The starting design is an antibody Fv whose heavy and light chains sit across a helix of the target, phosphoribosyl-AMP cyclohydrolase from Nitratidesulfovibrio vulgaris. All structures and binding effects here are computed, not measured.

Target: MTAFVPDFGKAGGLVPAIAQDADTGEVLMMAWMNAEAFEMTLKTGEAHYFSRSRGRLWHKGGTSGHTQHIRAVRLDCDSDTILLLVEQRGGAACHEGYRSCFYREMKDGEVSICSPKVFDPKEVYK

Starting design: VH: EVQLVQSGAEVKKPGSSVKVSCKASGGTVSSYIASWVRQAPGQGLEWMGVIYLIVDATNYAQKFQGRVTITADESTSTAYMELSSLRSEDTAVYYCARYVRDPKHDNYEYWGQGTLVTVSS VL: NFMLTQPHSVSESPGKTVTISCTRSSGNIGSMYVQWYQQRPGSAPTTVIYENDKRPSGVPDRFSGSIDSSSNSASLTISGLKTEDEADYYCQSGDESLRSRVFGGGTKLTVL

Backbone model:
């Protein structure tokens, strides 16, 4: 892996990471990784991110079972953005119950819902 | 429970190669990483290299670059380490260490029992 | 690259508490998880602490791990020492570049 390492040094220890549906190409979410989150992702085959607000790693979907299984890992051209091709378990990447965290679209002067709602968070998280 | 079982001890001549195996077993076990570490008699632990199976990528310690090859066979849950151009100073116990993921067990590194490789003329 | 420095040996009496330090020479100890391994004579290492402060199942709760950012170090603390704790102890952490894994030099614990 000597030629394929995210440049954590240039970005102050954090690199953005995009999760994309490996089958459909849908962008599901974006979060941050530090070096430990990246290694945990490789070691486990499931996405781990770094929570800036909590200052610690989190295992995406570790509590809910809505984990993201890694199919492939890509870097952008200057190695400061990670793209994860994932199999999203549980149907939803968004804690609001939508398939994608990018479920609102502004187009032609209107805002609409553009990702299916897979579950109601009030029925799952309460 | 999770076990890492390594191949048996070997006696080798200088200039030859050795290939050590490390098989993971126990329950519904997933392992996406294998590290190799050696310990010369009376010495500490010395890291040799790692394979990340999810991306099929390896990193080797600079000391072993060009002499070590780490591979894995996912169908048998077995990792391998091959060390070539053996010298007497390569006499050591060779360990595999693997981070094993199991939903019902703690997820930490397990170690194989070790494989003694003796290099003598 | 960095080094992890441990005392060569420590000793203490049964029932007492010992702390083994692991100091990182450069960078931040908190940037990567620290593991601790116990190795009894003639045996393979076993994990006693992982992810800085977690214990595997079967490891007594008298074993604890901690990180101290101000001294850039990790510590293994063993309370209620027993003669069976006599072993070599190694800390381990990773390079942020993922190109290497670093072991401390090891600490021989003697229980007198």

Numbering runs sequentially along each chain, not by an antibody scheme. Residues marked heavy or light are the binder's; the rest are the target's.

The light chain covers the helix's acidic end, with light Met32 against Ala35 and Glu36, and light Tyr33 hydrogen-bonding through its backbone to Glu36. Heavy Tyr52 hydrogen-bonds to Glu39, while heavy Ile54 and heavy Val55 cover Leu42, Ile70 and Val73. At the far end, heavy Tyr32 meets Thr44 and Gly45, and heavy Arg101 pairs with Glu46.

Q: Could light M32R with light R99L boost affinity for the target?

A: Yes, the models predict a boost. Light Arg32 keeps the methionine's contacts and adds salt bridges to Glu36 and Glu39. Light Leu99 settles against Val5 and Phe38, where arginine only grazed Val5. Charge now meets opposite charge and a nonpolar side chain meets nonpolar surface, so either substitution could contribute. This variant becomes the working design.

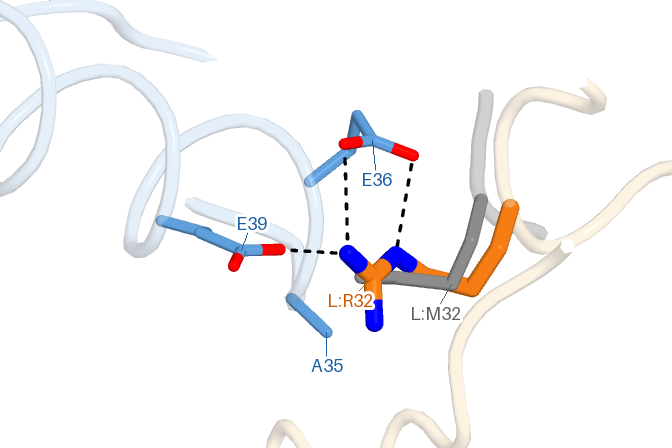
Light M32R, with the old side chain in gray, the new in orange, and target Ala35, Glu36 and Glu39 in blue. In every panel, a dashed line is a polar contact in that particular model; the text goes by what most predictions agree on, which may be fewer bonds.

Q: If we introduce light R101Y, should we expect the binder to improve?

A: No, expect no meaningful change. Light Arg101 forms a salt bridge with Glu39 but lies near the positive Lys43, while tyrosine only brushes both. Losing an attraction and a repulsion together may cancel out. The working design stays as it is.

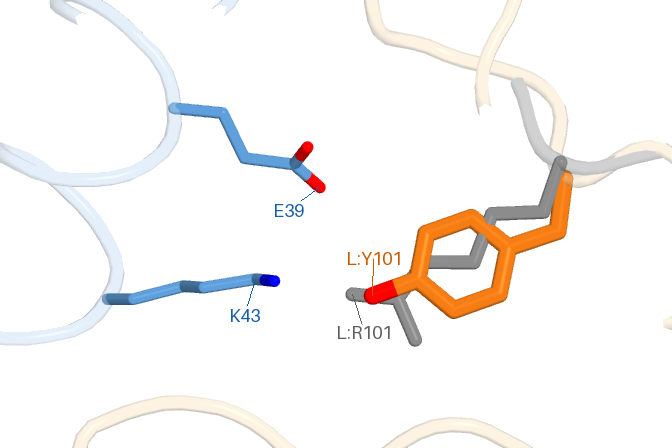
Light R101Y beside target Glu39 and Lys43.

Q: Would you expect heavy I33M, heavy I54L, light S97L and light R101Y together to loosen the binder's hold?

A: No, the predicted hold tightens. Heavy Met33 still meets Lys43, and heavy Leu54 still covers Leu42, Gly45 and Ile70. Light Leu97 reaches faintly toward Phe8 and Gly9, and light Tyr101 replaces the salt bridge to Glu39 with a hydrogen bond and close contact. The fit may be snugger, but no single substitution can take the credit. All four join the working design.

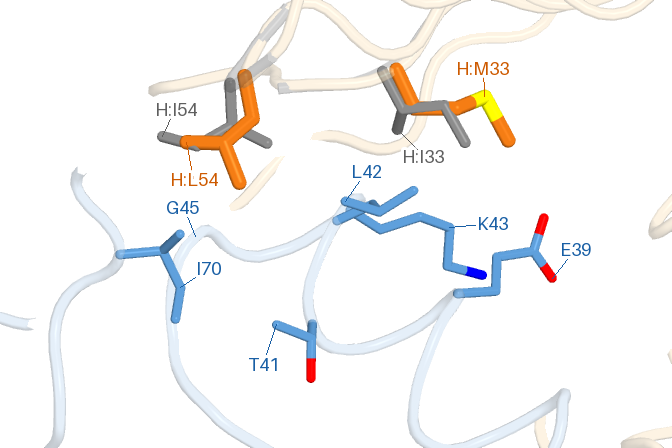
Heavy I54L and heavy I33M near target Leu42, Lys43, Gly45 and Ile70.

Q: Would a variant with light R32N and light E96W bind more weakly than the working design, or more strongly?

A: Far more weakly, by prediction. Light Trp96 spreads over Val5, Pro6, Phe8 and the helix, where glutamate made little contact. But the short, neutral light Asn32 gives up the bridges to Glu36 and Glu39, and heavy Tyr52 loses its hydrogen bond to Glu39. Added surface apparently cannot repay those polar losses. Neither substitution is kept.

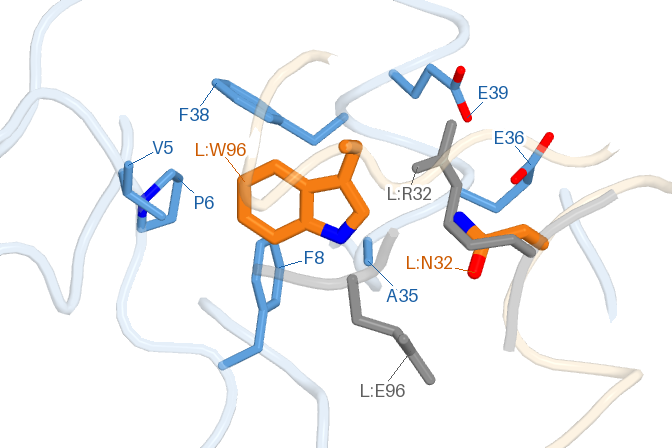
Light E96W and light R32N, with the old binder laid onto the new pose, near target Val5, Phe8, Glu36 and Glu39.

Q: Could heavy M33E, heavy L54A, light L98Y and light Y101N strengthen binding?

A: No, modelled binding falls. Heavy Glu33 touches Lys43 without forming a salt bridge, and light Tyr98 finds Met1. Meanwhile heavy Ala54 scarcely reaches Leu42, Gly45 and Ile70, and light Asn101 loses the hydrogen bond to Glu39. The shorter side chains plausibly leave gaps, and we set the variant aside.

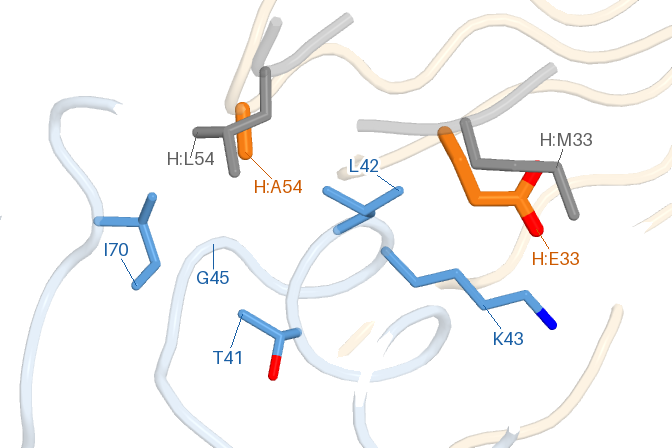
Heavy L54A and heavy M33E near target Leu42, Lys43, Gly45 and Ile70.

Q: If we introduce heavy Y32H and light L99F, should we expect an improvement?

A: No, expect a decline. Heavy His32 keeps Lys43 and Thr44 but lets go of Gly45. Light Phe99 stays on Val5 while trading Ala35 and Phe38 for Phe4 and Leu42, perhaps because its ring cannot sit where leucine does. Either shift could be responsible, and neither substitution carries forward.

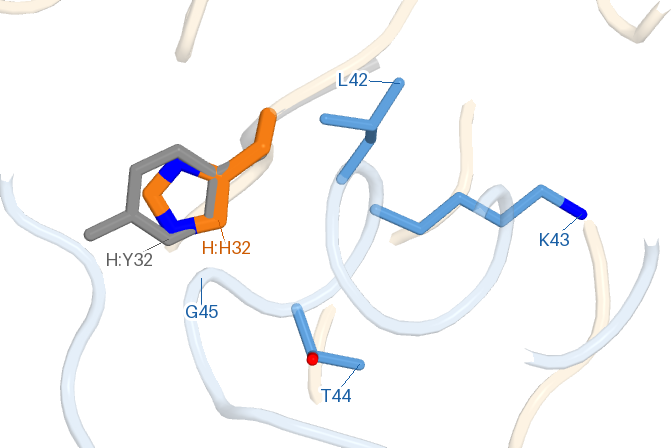
Heavy Y32H beside target Leu42, Lys43, Thr44 and Gly45.

Q: Would you expect heavy Y32R, heavy R101K, light L97G and light Y101R to loosen the hold?

A: Yes, it loosens in the models. Heavy Arg32 adds a hydrogen bond to the Thr44 backbone, but heavy Lys101 loses the salt bridge to Glu46. Light Arg101 regains both the Glu39 bridge and its uneasy closeness to Lys43, while light Gly97 has no side chain to offer Phe8. The net loss does not tell us what each substitution does alone. The working design stands.

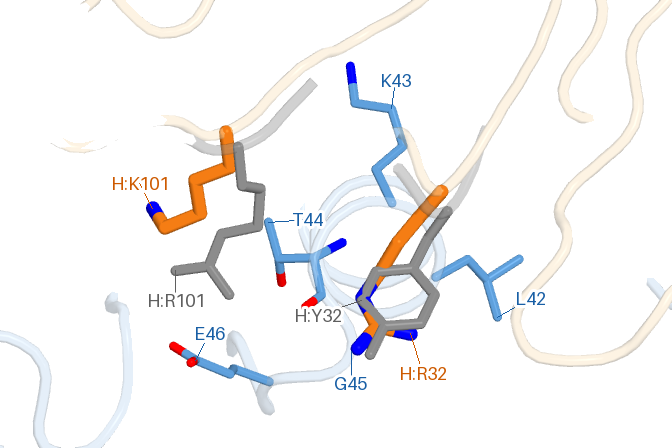
Heavy Y32R and heavy R101K near target Lys43, Thr44, Gly45 and Glu46.

Q: Would a variant with heavy L54I, heavy R101K, heavy E109D and light L97S bind more weakly or more strongly?

A: More weakly, the prediction says. Heavy Ile54 and heavy Lys101 keep their predecessors' contacts, including the Glu46 bridge, and heavy Asp109 and light Ser97 hardly meet the target. These local contacts do not explain the decline. Elsewhere, light Leu99 slips off Val5 and Phe38 and light Tyr101 loses its hydrogen bond, which may matter more. Nothing is kept.

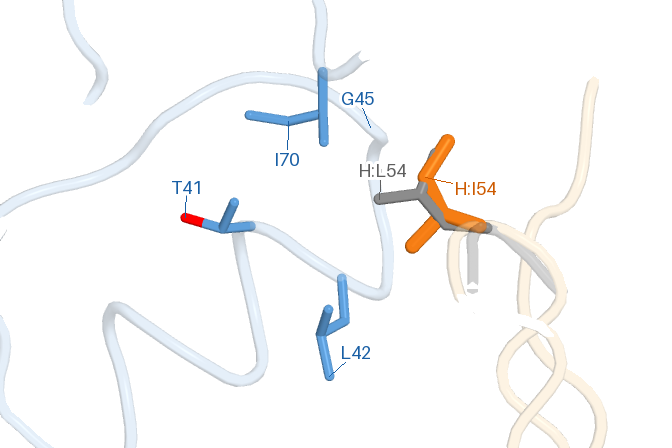
Heavy L54I among target Thr41, Leu42, Gly45 and Ile70.

Q: Could S31Q, R32K, E96I and Y101K, all in the light chain, raise affinity?

A: No, predicted affinity drops sharply. Light Lys32 preserves the salt bridges but leaves Ala35, which light Ile96 now touches, and light Gln31 remains peripheral. Light Lys101 has no stable contact in place of tyrosine's bond to Glu39, and light Tyr33 loses its backbone bond to Glu36. Positive charge alone seems insufficient on this acidic patch. We drop the variant.

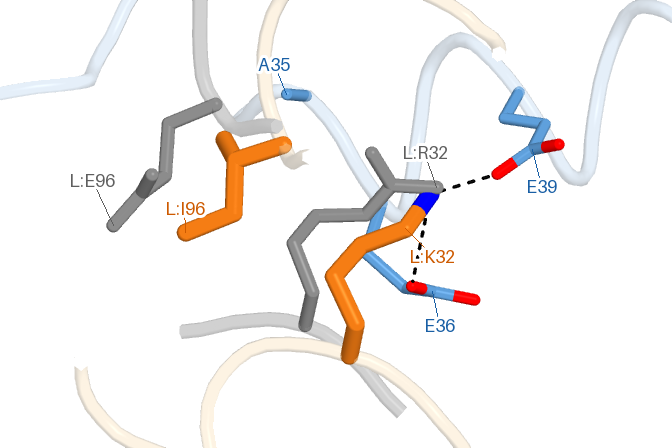
Light R32K and light E96I beside target Ala35, Glu36 and Glu39.

Q: If we introduce Y32P, M33G, R101K and H105G in the heavy chain, should the binder improve?

A: No, expect a large decline. Heavy Pro32 retains only Thr44, heavy Gly33 abandons Lys43, and heavy Lys101 keeps Glu46 but loses Thr44. Heavy Gly105 does gain a backbone hydrogen bond to His59. Still, much of the cover over the helix end is gone, and proline and glycine may also alter the loops' shapes. The working design is unchanged.

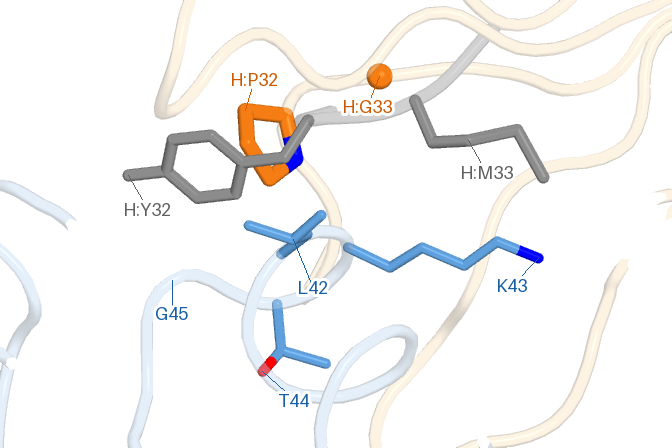
Heavy Y32P and heavy M33G near target Leu42, Lys43, Thr44 and Gly45.

Q: Would you expect light R32W alone to loosen the hold?

A: Yes, the computed hold loosens. Tryptophan lies against Ala35, Glu36 and Glu39 but cannot form arginine's salt bridges. This suggests that bulk is no replacement for charge here, so light Arg32 stays.

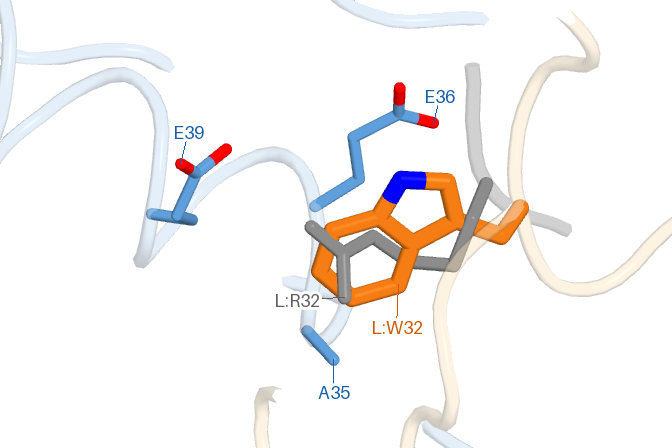
Light R32W beside target Ala35, Glu36 and Glu39.

Q: Would the light R32M variant bind more weakly than the working design, or more strongly?

A: More weakly, according to the models. Methionine touches Ala35 and Glu36 as arginine does, but the bridges to Glu36 and Glu39 disappear. This reversal isolates part of the first variant and supports a contribution from light Arg32 itself, which we retain.

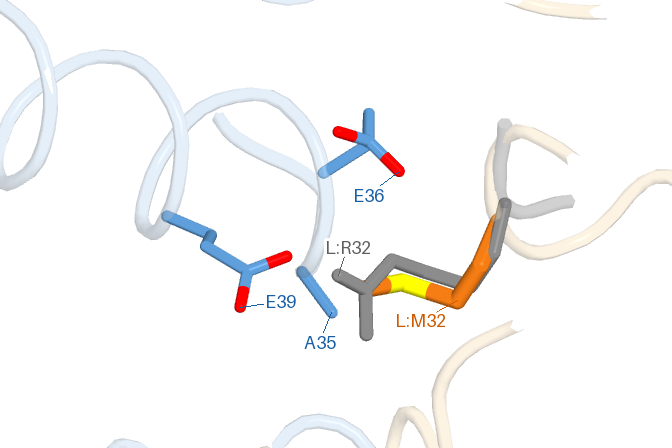
Light R32M beside target Ala35, Glu36 and Glu39.

Q: Could heavy Y32R on its own boost binding?

A: Yes, predicted binding rises. Arginine keeps tyrosine's contacts with Lys43, Thr44 and Gly45 and adds a hydrogen bond to the Thr44 backbone. Carbonyls at a helix's C-terminal end often lack partners, which may suit a positive donor. The earlier decline with this substitution therefore probably came from its companions. Heavy Arg32 enters the working design.

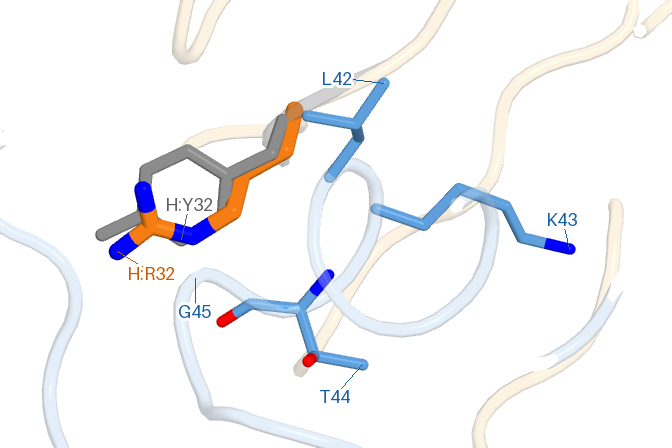
Heavy Y32R beside target Leu42, Lys43, Thr44 and Gly45.

Q: If we introduce light L98S, should we expect an improvement?

A: No, expect about the same binding. Leucine and serine both merely skim Val5. Elsewhere, the heavy chain gains contacts with Met1 and Thr2 while losing some at the helix end, including heavy Arg32's hydrogen bond. These shifts may offset each other. We keep light Leu98.

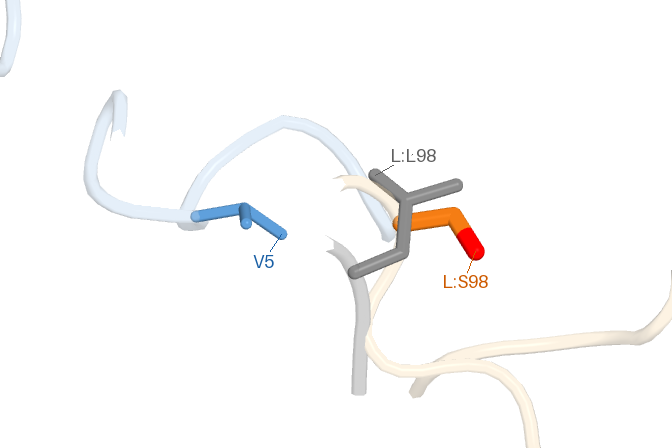
Light L98S beside target Val5.

Q: Would you expect light R32M with light Y33P to loosen the hold?

A: Yes, a looser hold is predicted. Light Met32 again forfeits the salt bridges. Light Pro33, which has no backbone amide hydrogen to donate, loses the bond to Glu36 and also tyrosine's contact with Met40. Since methionine was already costly alone, proline's share is uncertain. Neither is kept.

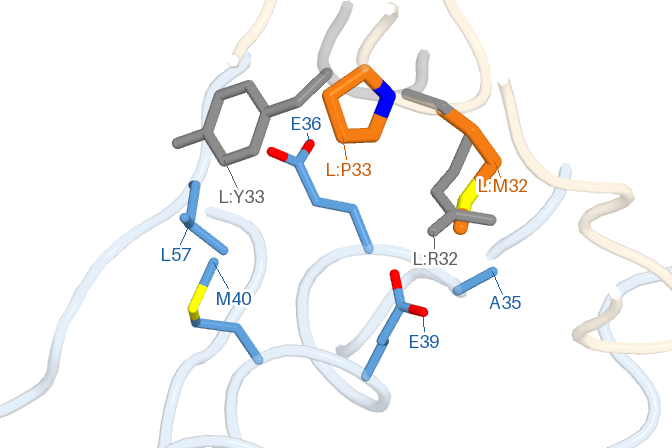
Light R32M and light Y33P near target Ala35, Glu36, Glu39, Met40 and Leu57.

The best design overall carries heavy Y32R, I33M and I54L with light M32R, S97L, R99L and R101Y. It is predicted to bind far better than the start, with a confidently modelled interface.

Final design: VH: EVQLVQSGAEVKKPGSSVKVSCKASGGTVSSRMASWVRQAPGQGLEWMGVIYLLVDATNYAQKFQGRVTITADESTSTAYMELSSLRSEDTAVYYCARYVRDPKHDNYEYWGQGTLVTVSS VL: NFMLTQPHSVSESPGKTVTISCTRSSGNIGSRYVQWYQQRPGSAPTTVIYENDKRPSGVPDRFSGSIDSSSNSASLTISGLKTEDEADYYCQSGDELLLSYVFGGGTKLTVL

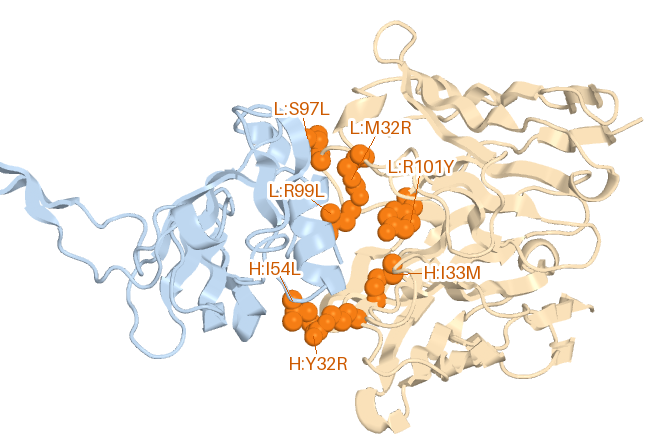
The whole final complex, with the target in pale blue, the binder in pale orange, and side chains that differ from the start as orange spheres.

For this target, the predictions most clearly favor an arginine at each end of the helix, each supported by single substitutions. Light Arg32 bridges Glu36 and Glu39, and heavy Arg32 reaches the Thr44 backbone. Between them, the favored design places hydrogen bonds from light Tyr33 to Glu36 and from heavy Tyr52 and light Tyr101 to Glu39. Heavy Met33 and heavy Tyr99 cover Lys43, and heavy Arg101 pairs with Glu46.

On the less direct evidence of combined substitutions, the predictions favor medium-sized aliphatic side chains on the nonpolar patches: heavy Leu54 over Leu42 and Ile70, and light Leu99 over Val5 and Phe38. Light position 98 tolerates either leucine or serine. The models disfavor a neutral residue at light position 32, however large, and combinations that shorten contacting side chains, put proline or glycine in the contact loops, or sacrifice hydrogen bonds to the target's glutamates.